User: The target is a glycosyltransferase family 2 protein from Microbacteriaceae, possibly just one domain.

Target sequence: MSDPLLSVVIPVHDAAPWIGELLDSVLDQDVEAMEVLVVDDRSSDETAGIIASFRARDPRVQHLRSDAPGGAAARNTGATAARG

Starting nanobody, numbered sequentially: QVQLQESGGGLVQAGGSLRLSCAASERISSLGLVGWFRQGPGKEREFAAAINIKLGIMYYADSVKGRFTISRDNDKNTVYLQMNSLKPDDTAVYYCAASRSSSILSFISRPEDLYWGQGTQVTVSS

The predicted pose of the binder on its target:
């Protein structure tokens, strides 16, 4: 298997209402090699639980947490962590 | 139909940074994806990065991950590519491209279906 060809970065905050549908649509694309980095800007709703359920079923999904202030830190965390 | 104008290219030393801009002739909110390809000397054109305008999902090729950041500003009708830690291998003509589709697979694999800018030269010296 080759290295990931595509890194997909999704910044989220309190995204429980929509993150499940979004992840379904991203993962259903016919891209053989990709990583999906969900960068969580300190969500307080069920976002983390929903992401965890996707991680259990698809190893391409990663959950990165940003404890640094502001949404810019979450975007930078994802861009720096991307491998592929 | 959609016209794209790149700017921000130039000469920079290795380790330096540049920010490219892509201005569109219509509202970028009418587009699905806007992104960047590049073509280095003697190389084929390759995908670098794209952003889903509606949802903000960002896509990066392996060759630029961790060093490049794509972003959008709907009010200025512009998409940006922030390029950090530049290397001589990043030397290329950078092309802005856009699609009305939100399919990243089509964006990458069917370049003939995209709207294209004229390109801007980025040269990274050692």
């Amino acid at each position: 298997m080759s290295d990931p060809l595509l890194s997909v970065v999704i910044p989220v905050h309190d995204a429980a209402p929509w993150i499940g549908e979004l992840l379904d649509s991203v993962l259903d694309q016919d891209v053989e090699a990709m990583e999906v980095l969900v960068v969580d800007d300190r969500s307080s709703d069920e976002t983390a639980g929903i992401i965890a359920s996707f991680r259990a079923r698809d190893p391409r999904v990663q959950h990165l947490r940003s404890d640094a202030p502001g949404g810019a830190a979450a975007r930078n965390t994802g861009a720096t962590a991307a491998r592929g | 139909q959609v016209q794209l104008q790149e700017s921000g290219g130039g000469l920079v030393q290795a380790g330096g940074s540049l920010r490219l801009s892509c201005a569109a002739s219509e509202r970028i909110s009418s587009l699905g994806l806007v992104g960047w390809f590049r073509q280095g000397p003697g190389k084929e054109r390759e995908f670098a990065a794209a952003i889903n305008i509606k949802l903000g999902i960002m896509y990066y090729a392996d060759s630029v991950k961790g060093r490049f950041t794509i972003s959008r500003d709907n009010d200025k009708n512009t998409v940006y590519l922030q390029m950090n830690s530049l290397k001589p291998d990043d030397t290329a003509v950078y092309y802005c491209a856009a699609s009305r589709s939100s399919s990243i697979l089509s964006f990458i694999s069917r370049p003939e279906d995209l709207y294209w800018g004229q390109g801007t030269q980025v040269t990274v010296s050692s």

The structures discussed here are predicted, and every verdict on binding is computed from them rather than measured.

Is L55A/I57V/L105K likely to hurt the interaction with the target?

Reply: No, it is predicted to help. In CDR3, L105 rests against the target's D30 and V31, whereas K105 forms a salt bridge with D30 and hydrogen-bonds to its backbone. In CDR2, V57 keeps the isoleucine's contacts with target I10 and L22, and position 55 only grazes L22 either way. The charge pairing is the likeliest benefit, though the replacements come together. This variant becomes the template.

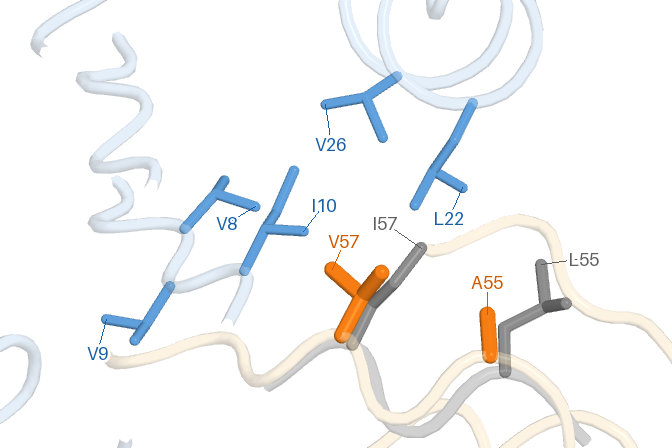
I57V and L55A near target V8, V9, I10, L22 and V26, with old side chains gray, new ones orange and target residues blue. These views use one predicted model apiece and draw its polar contacts as dashes; the description keeps to bonds found in a majority of the models.

User: Can I order A55D/V57I/S103N without worrying about losing binding?

Reply: No, predicted binding drops. I57 meets target I10 and L22 just as valine does, D55 still skims L22, and CDR3's N103, like serine, hardly reaches target Q29. These contacts don't explain the loss. The template stays.

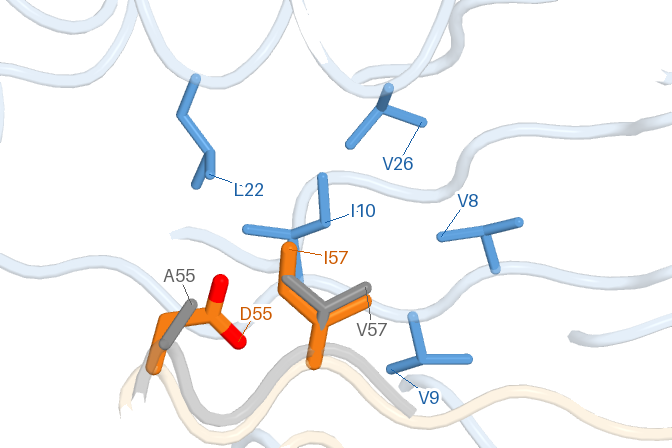
V57I and A55D near target V8, V9, I10, L22 and V26.

User: Is binding gained or reduced with A55E/M58T?

Reply: Reduced, in the prediction. CDR2's M58 makes a backbone hydrogen bond with V9, on a target strand, and lays its side chain against V9, P11 and R75. The shorter threonine keeps only the hydrogen bond. That lost packing may outweigh the new contacts of E55 with target L22 and framework K65 with target S7. Neither replacement is kept.

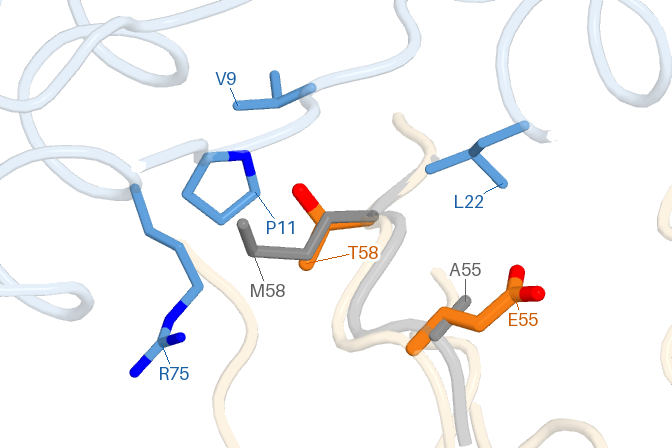
M58T and A55E near target V9, P11, L22 and R75.

User: Does N52H/S109E confer improved recognition of the target?

Reply: Yes, predicted recognition improves. Neither position 52 in CDR2 nor 109 in CDR3 touches the target consistently, before or after, so any effect is presumably indirect, perhaps through loop shape. Both replacements join the template.

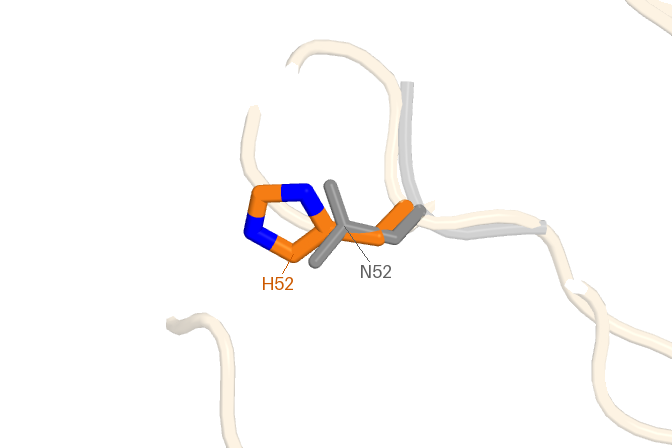
N52H, with no target residue close enough to draw.

User: Does G56N/I104L improve binding to the target?

Reply: No, it makes predicted binding worse. CDR3's I104 sits against target L6 and Q29, and its backbone hydrogen-bonds to Q29. Leucine, which branches farther from the backbone, retains only L6. The binder's Y59, K65 and K105 also lose hydrogen bonds, while D62 gains contact with target L5. In CDR2, N56 merely brushes the target, as glycine does, so a poorer fit at 104 is the stronger suspect. The template is unchanged.

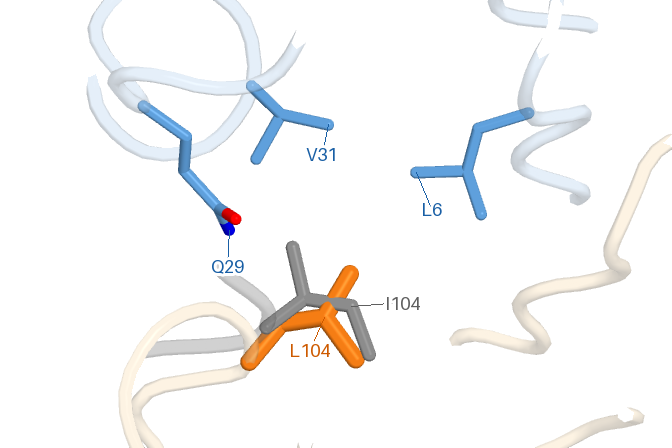
I104L near target L6, Q29 and V31.

User: Is A55S/Y59F likely to hurt the interaction?

Reply: No, the modelled interaction stays about the same. Without tyrosine's hydroxyl, CDR2's F59 cannot hydrogen-bond to target Q29, but its ring still covers L6 and V8. The backbone of binder S102 picks up a bond to Q29, possibly compensating, and S55 remains marginal to target L22. With no clear gain, the template stands.

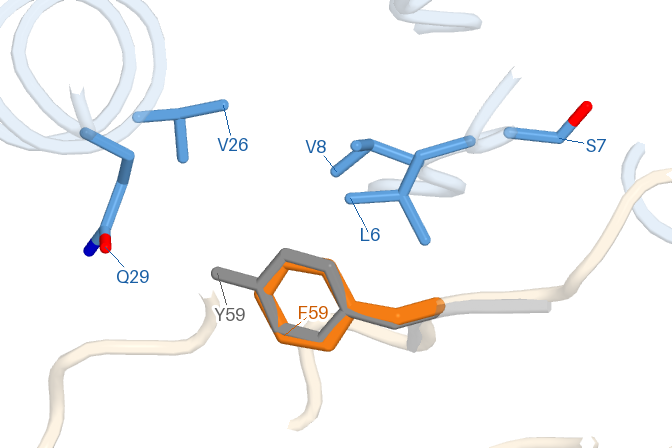
Y59F near target L6, S7, V8, V26 and Q29.

User: Can I order V57I/K105L without risking binding?

Reply: No, binding is expected to drop. Both positions revert to their starting residues. I57 still contacts target I10 and L22, but L105 touches D30 without the salt bridge or hydrogen bond. Target Q29 also loses its bond to Y59 and its packing with I104. This supports a role for the lysine, without separating it from the valine. The template keeps both.

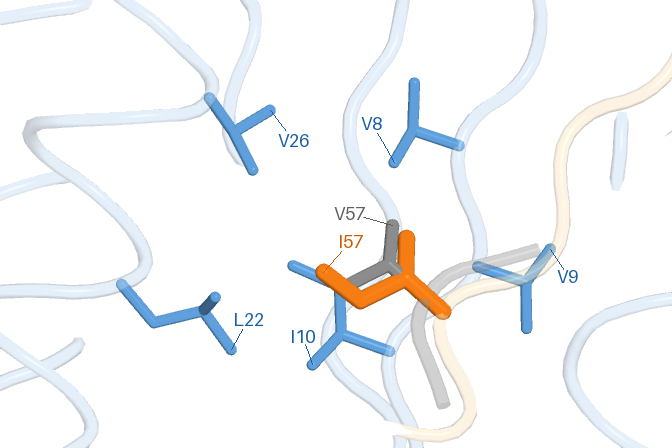
V57I near target V8, V9, I10, L22 and V26.

User: Is binding gained or reduced with A55Y/G56M?

Reply: Neither; it is predicted to be roughly unchanged. Y55 reaches target L22 more fully than alanine, while M56, like glycine, only skims V9 and P11. Binder D62 also comes near the like-charged target D3. This part of CDR2 seems to accommodate bulk without profiting from it, and the template stays.

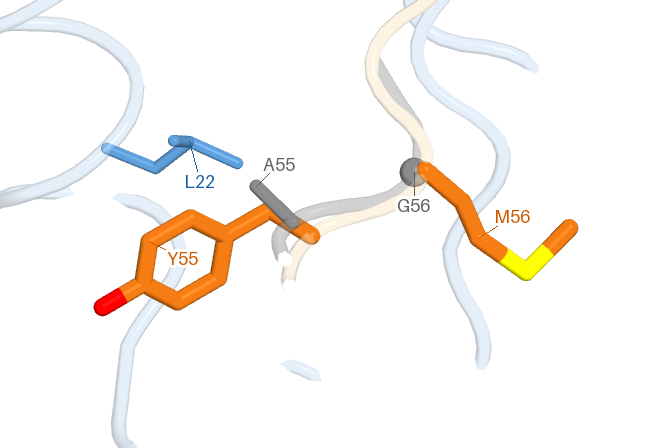
G56M and A55Y near target L22.

User: Does V57A/I104V confer improved recognition?

Reply: No, predicted recognition worsens. V104 preserves isoleucine's contacts with target L6 and Q29, but A57 is too short to maintain valine's packing on I10 and L22. Binder A55 settles against L22, while Y59 and K65 lose hydrogen bonds. An underfilled hydrophobic patch at 57 is a plausible cause. Neither replacement carries forward.

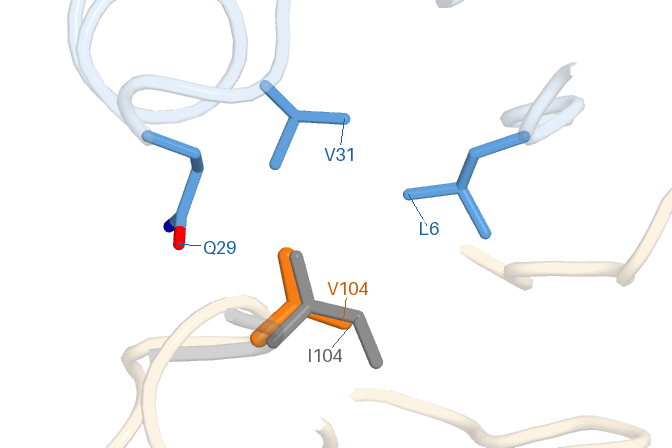
I104V near target L6, Q29 and V31.

User: Does G56T/S103N improve binding?

Reply: Yes, according to the prediction. Threonine packs against target P11, which glycine scarcely reaches, and the neighboring V57 now contacts target V26 too. N103 stays at the fringe of target Q29, as serine does. A snugger CDR2 is the likelier explanation, although T56 is not tested alone. This variant is the new template.

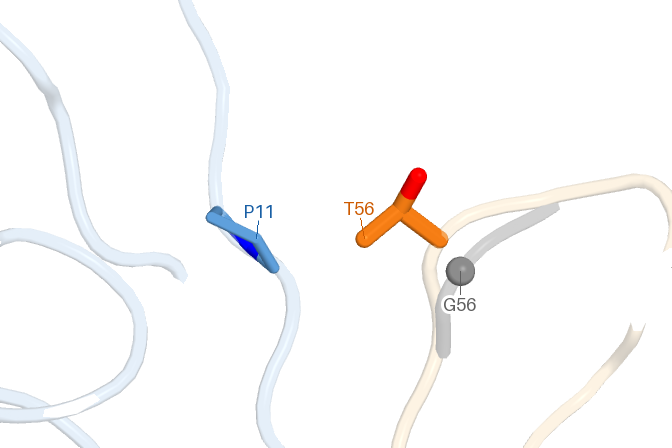
G56T beside target P11.

User: Is A55H/M58F likely to hurt the interaction?

Reply: Yes, it is predicted to hurt. F58 keeps methionine's backbone bond and its contacts with target V9, P11 and R75, and H55 gains packing on L22. However, T56 loses target P11 and V57 loses V26. The larger, stiffer side chains may nudge CDR2 out of position. The template is retained.

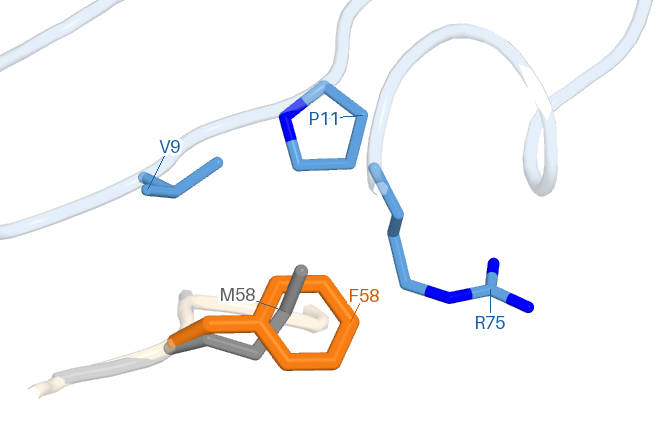
M58F near target V9, P11 and R75.

User: Can I order A55V/V57F/Y59S and expect binding to hold?

Reply: No, predicted binding falls sharply. No reliable bound arrangement emerges, so the new contacts are unknown. In the template, A55 is peripheral, V57 fits against target I10, L22 and V26, and Y59 covers L6 and V8. Phenylalanine could crowd the first patch while serine leaves the second bare. The template stays.

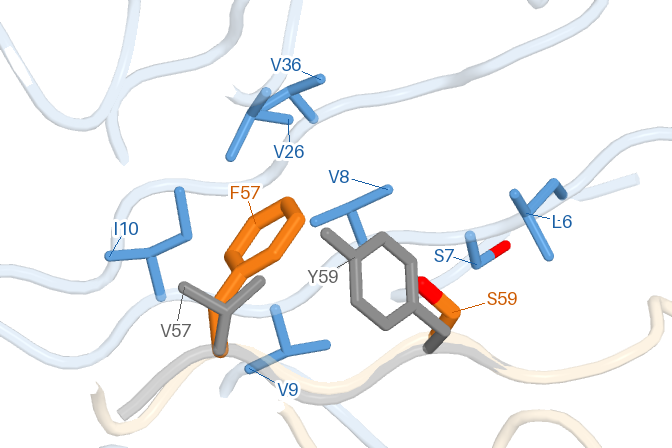
V57F and Y59S, laid onto the template's pose, near target L6, S7, V8, V9, I10, V26 and V36.

User: Is binding gained or reduced with S102L/I104L?

Reply: Greatly reduced, as modelled. CDR3's L102 gains a backbone hydrogen bond to target Q29, which serine barely approaches. L104 keeps its own backbone bond and its contact with target L6, but again stops packing on Q29. In CDR2, T56, V57 and Y59 lose target P11, V26 and Q29 respectively, suggesting that the disturbance spreads between loops. Both replacements are dropped.

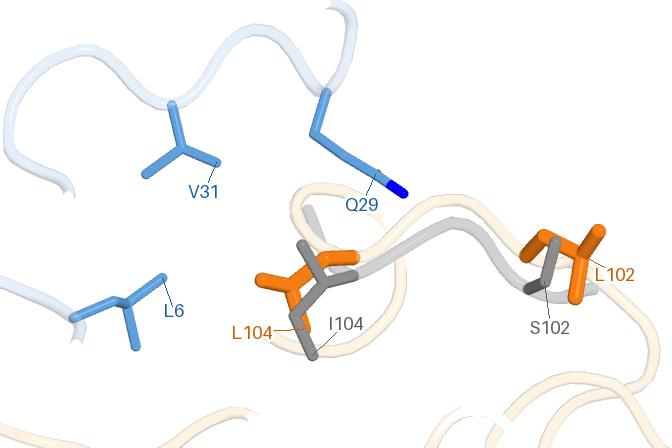
I104L and S102L near target L6, Q29 and V31.

User: Does T56F/I104N/K105W confer improved recognition?

Reply: No, predicted recognition is far worse. The polar N104 loses target Q29 and hardly meets L6, and W105 keeps V31 but gives up D30 entirely. Framework F47 also leaves L6, while V57 and Y59 lose V26 and Q29. F56 adds target R75 to its P11 contact and K65 gains contacts, but these apparently cannot offset the loosened CDR3. The template holds.

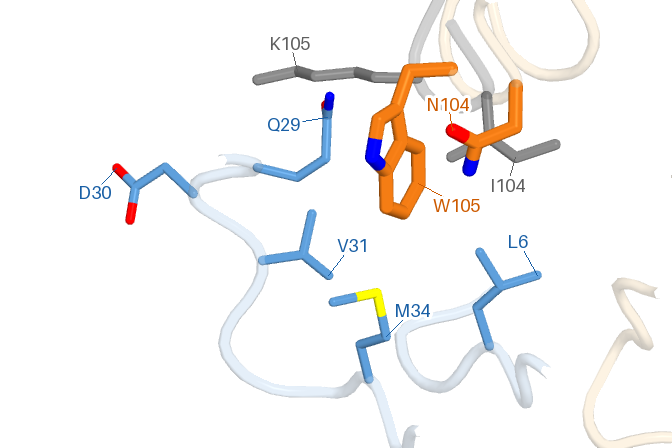
K105W and I104N near target L6, Q29, D30, V31 and M34.

User: Does I104G/K105E/I108L improve binding?

Reply: No, it makes predicted binding much worse. G104 retains the backbone bond to target Q29 but has no side chain to pack with. E105 still hydrogen-bonds to the target, yet puts a negative charge beside D30 in place of the salt bridge. CDR3's L108 touches target L6 as isoleucine does. Lost packing and charge repulsion probably both contribute, and nothing carries forward.

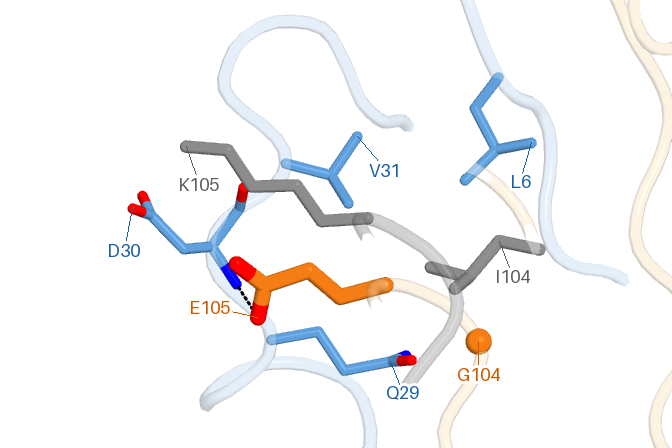
K105E and I104G near target L6, Q29, D30 and V31.

User: Is T56Q/N103R/I104R likely to hurt the interaction?

Reply: Yes, the predicted loss is large. Q56 trades packing on target P11 for a hydrogen bond to R75, and R103 loses even its faint contact with Q29. R104 still lies against target L6 and Q29 and bonds to the backbone of V26 and Q29. Meanwhile, V57 loses V26, and Y59 and K105 lose hydrogen bonds. The new polar contacts seem a poor exchange for the template's fit, so it stays.

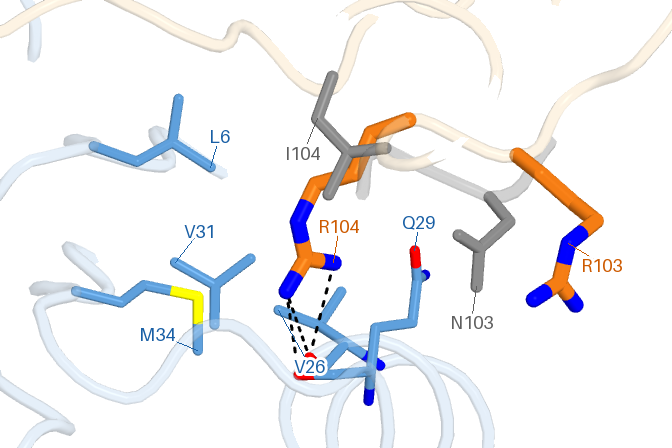
I104R and N103R near target L6, V26, Q29, V31 and M34.

User: Can I order I104L/I108V without losing binding?

Reply: No, binding is expected to drop steeply. These conservative replacements both cost contacts: L104 holds target L6 but loses Q29, and the shorter V108 no longer reaches L6. K105 loses target V31 and its bond to the D30 backbone, and V57 loses V26. New framework contacts with target L5 and A79 evidently don't compensate. The template keeps both isoleucines.

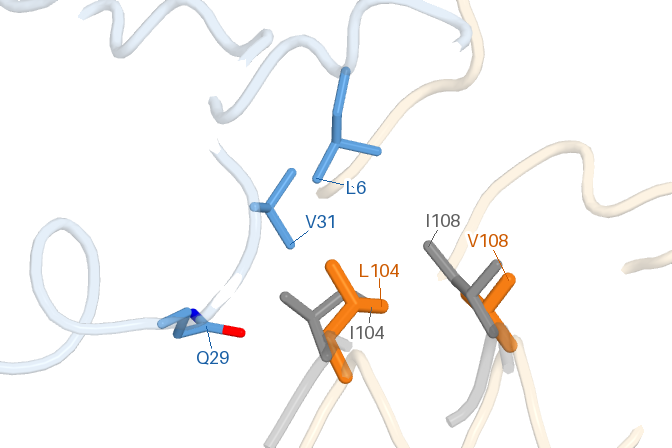
I104L and I108V near target L6, Q29 and V31.

User: Is binding gained or reduced with V57T/S102G/I108V?

Reply: Heavily reduced, in the prediction. Threonine resembles valine in shape, but T57 only grazes target I10 and L22 and loses V26, perhaps because its hydroxyl suits this nonpolar patch poorly. V108 again falls short of target L6, and T56 loses P11. G102, like serine, barely reaches target Q29. The template is unchanged.

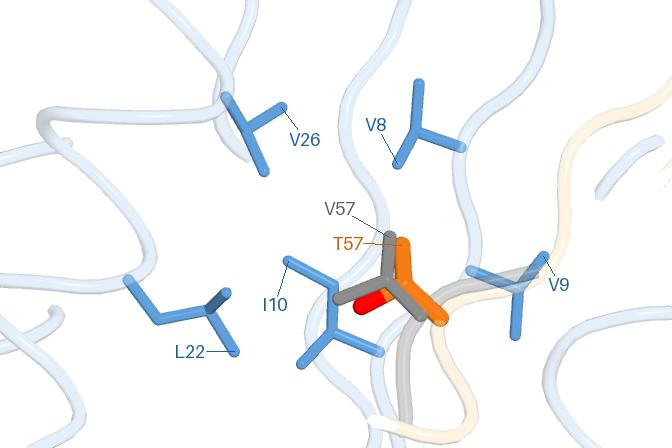
V57T near target V8, V9, I10, L22 and V26.

User: Does V57E/I104N confer improved recognition?

Reply: No, predicted recognition is far worse, with no dependable complex to inspect. Glutamate would bring a charge to the target's I10, L22 and V26, and asparagine a polar amide to L6. Both probably undermine the packing that V57 and I104 provide. Neither is adopted.

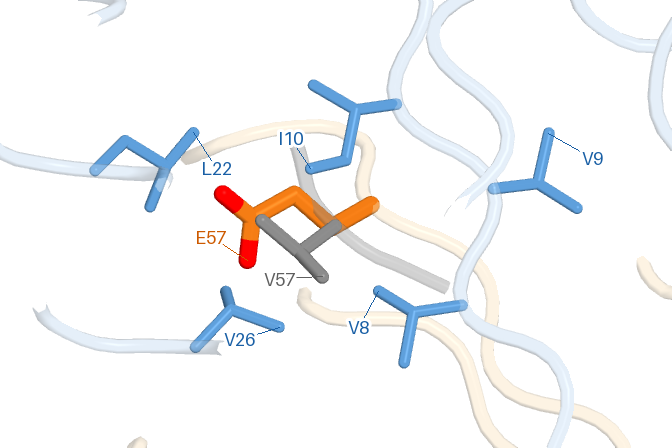
V57E near target V8, V9, I10, L22 and V26.

User: Which design is best overall?

Reply: The template carrying N52H/L55A/G56T/I57V/S103N/L105K/S109E. It is predicted to bind far better than the starting nanobody, with a confidently modelled interface.

Final sequence: QVQLQESGGGLVQAGGSLRLSCAASERISSLGLVGWFRQGPGKEREFAAAIHIKATVMYYADSVKGRFTISRDNDKNTVYLQMNSLKPDDTAVYYCAASRSSNIKSFIERPEDLYWGQGTQVTVSS

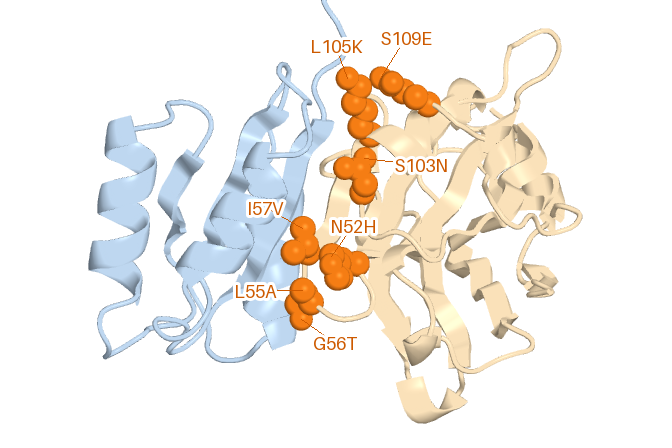
The whole final complex, with the target pale blue, the binder pale orange and side chains that differ from the start as orange spheres.

User: What does this target want from a binder?

Reply: The predictions favor backbone pairing along the target's strand, flanked by closely fitted hydrophobic side chains. Binder M58, Y60 and D62 bond to the backbone of target V9, S7 and L5, while F47, Y59, I104 and I108 gather around target L6.

In CDR2, they favor threonine at 56 against target P11, compact nonpolar valine at 57 against I10, L22 and V26, flexible methionine at 58, and an aromatic ring at 59, whose hydroxyl seems dispensable. Extra bulk at 55 brings no evident gain.

In CDR3, they favor isoleucine at 104 and 108, and lysine at 105 to pair with target D30. Framework K65 makes another salt bridge, with target E35. H52 and E109 help as a pair, for reasons the contacts don't reveal.

The predictions argue against shrinking, enlarging or adding polarity to 57, replacing I104 even with leucine, shortening 58 or 108, and placing an acidic residue beside target D30. Because every variant combines replacements, these preferences for individual positions remain inferences.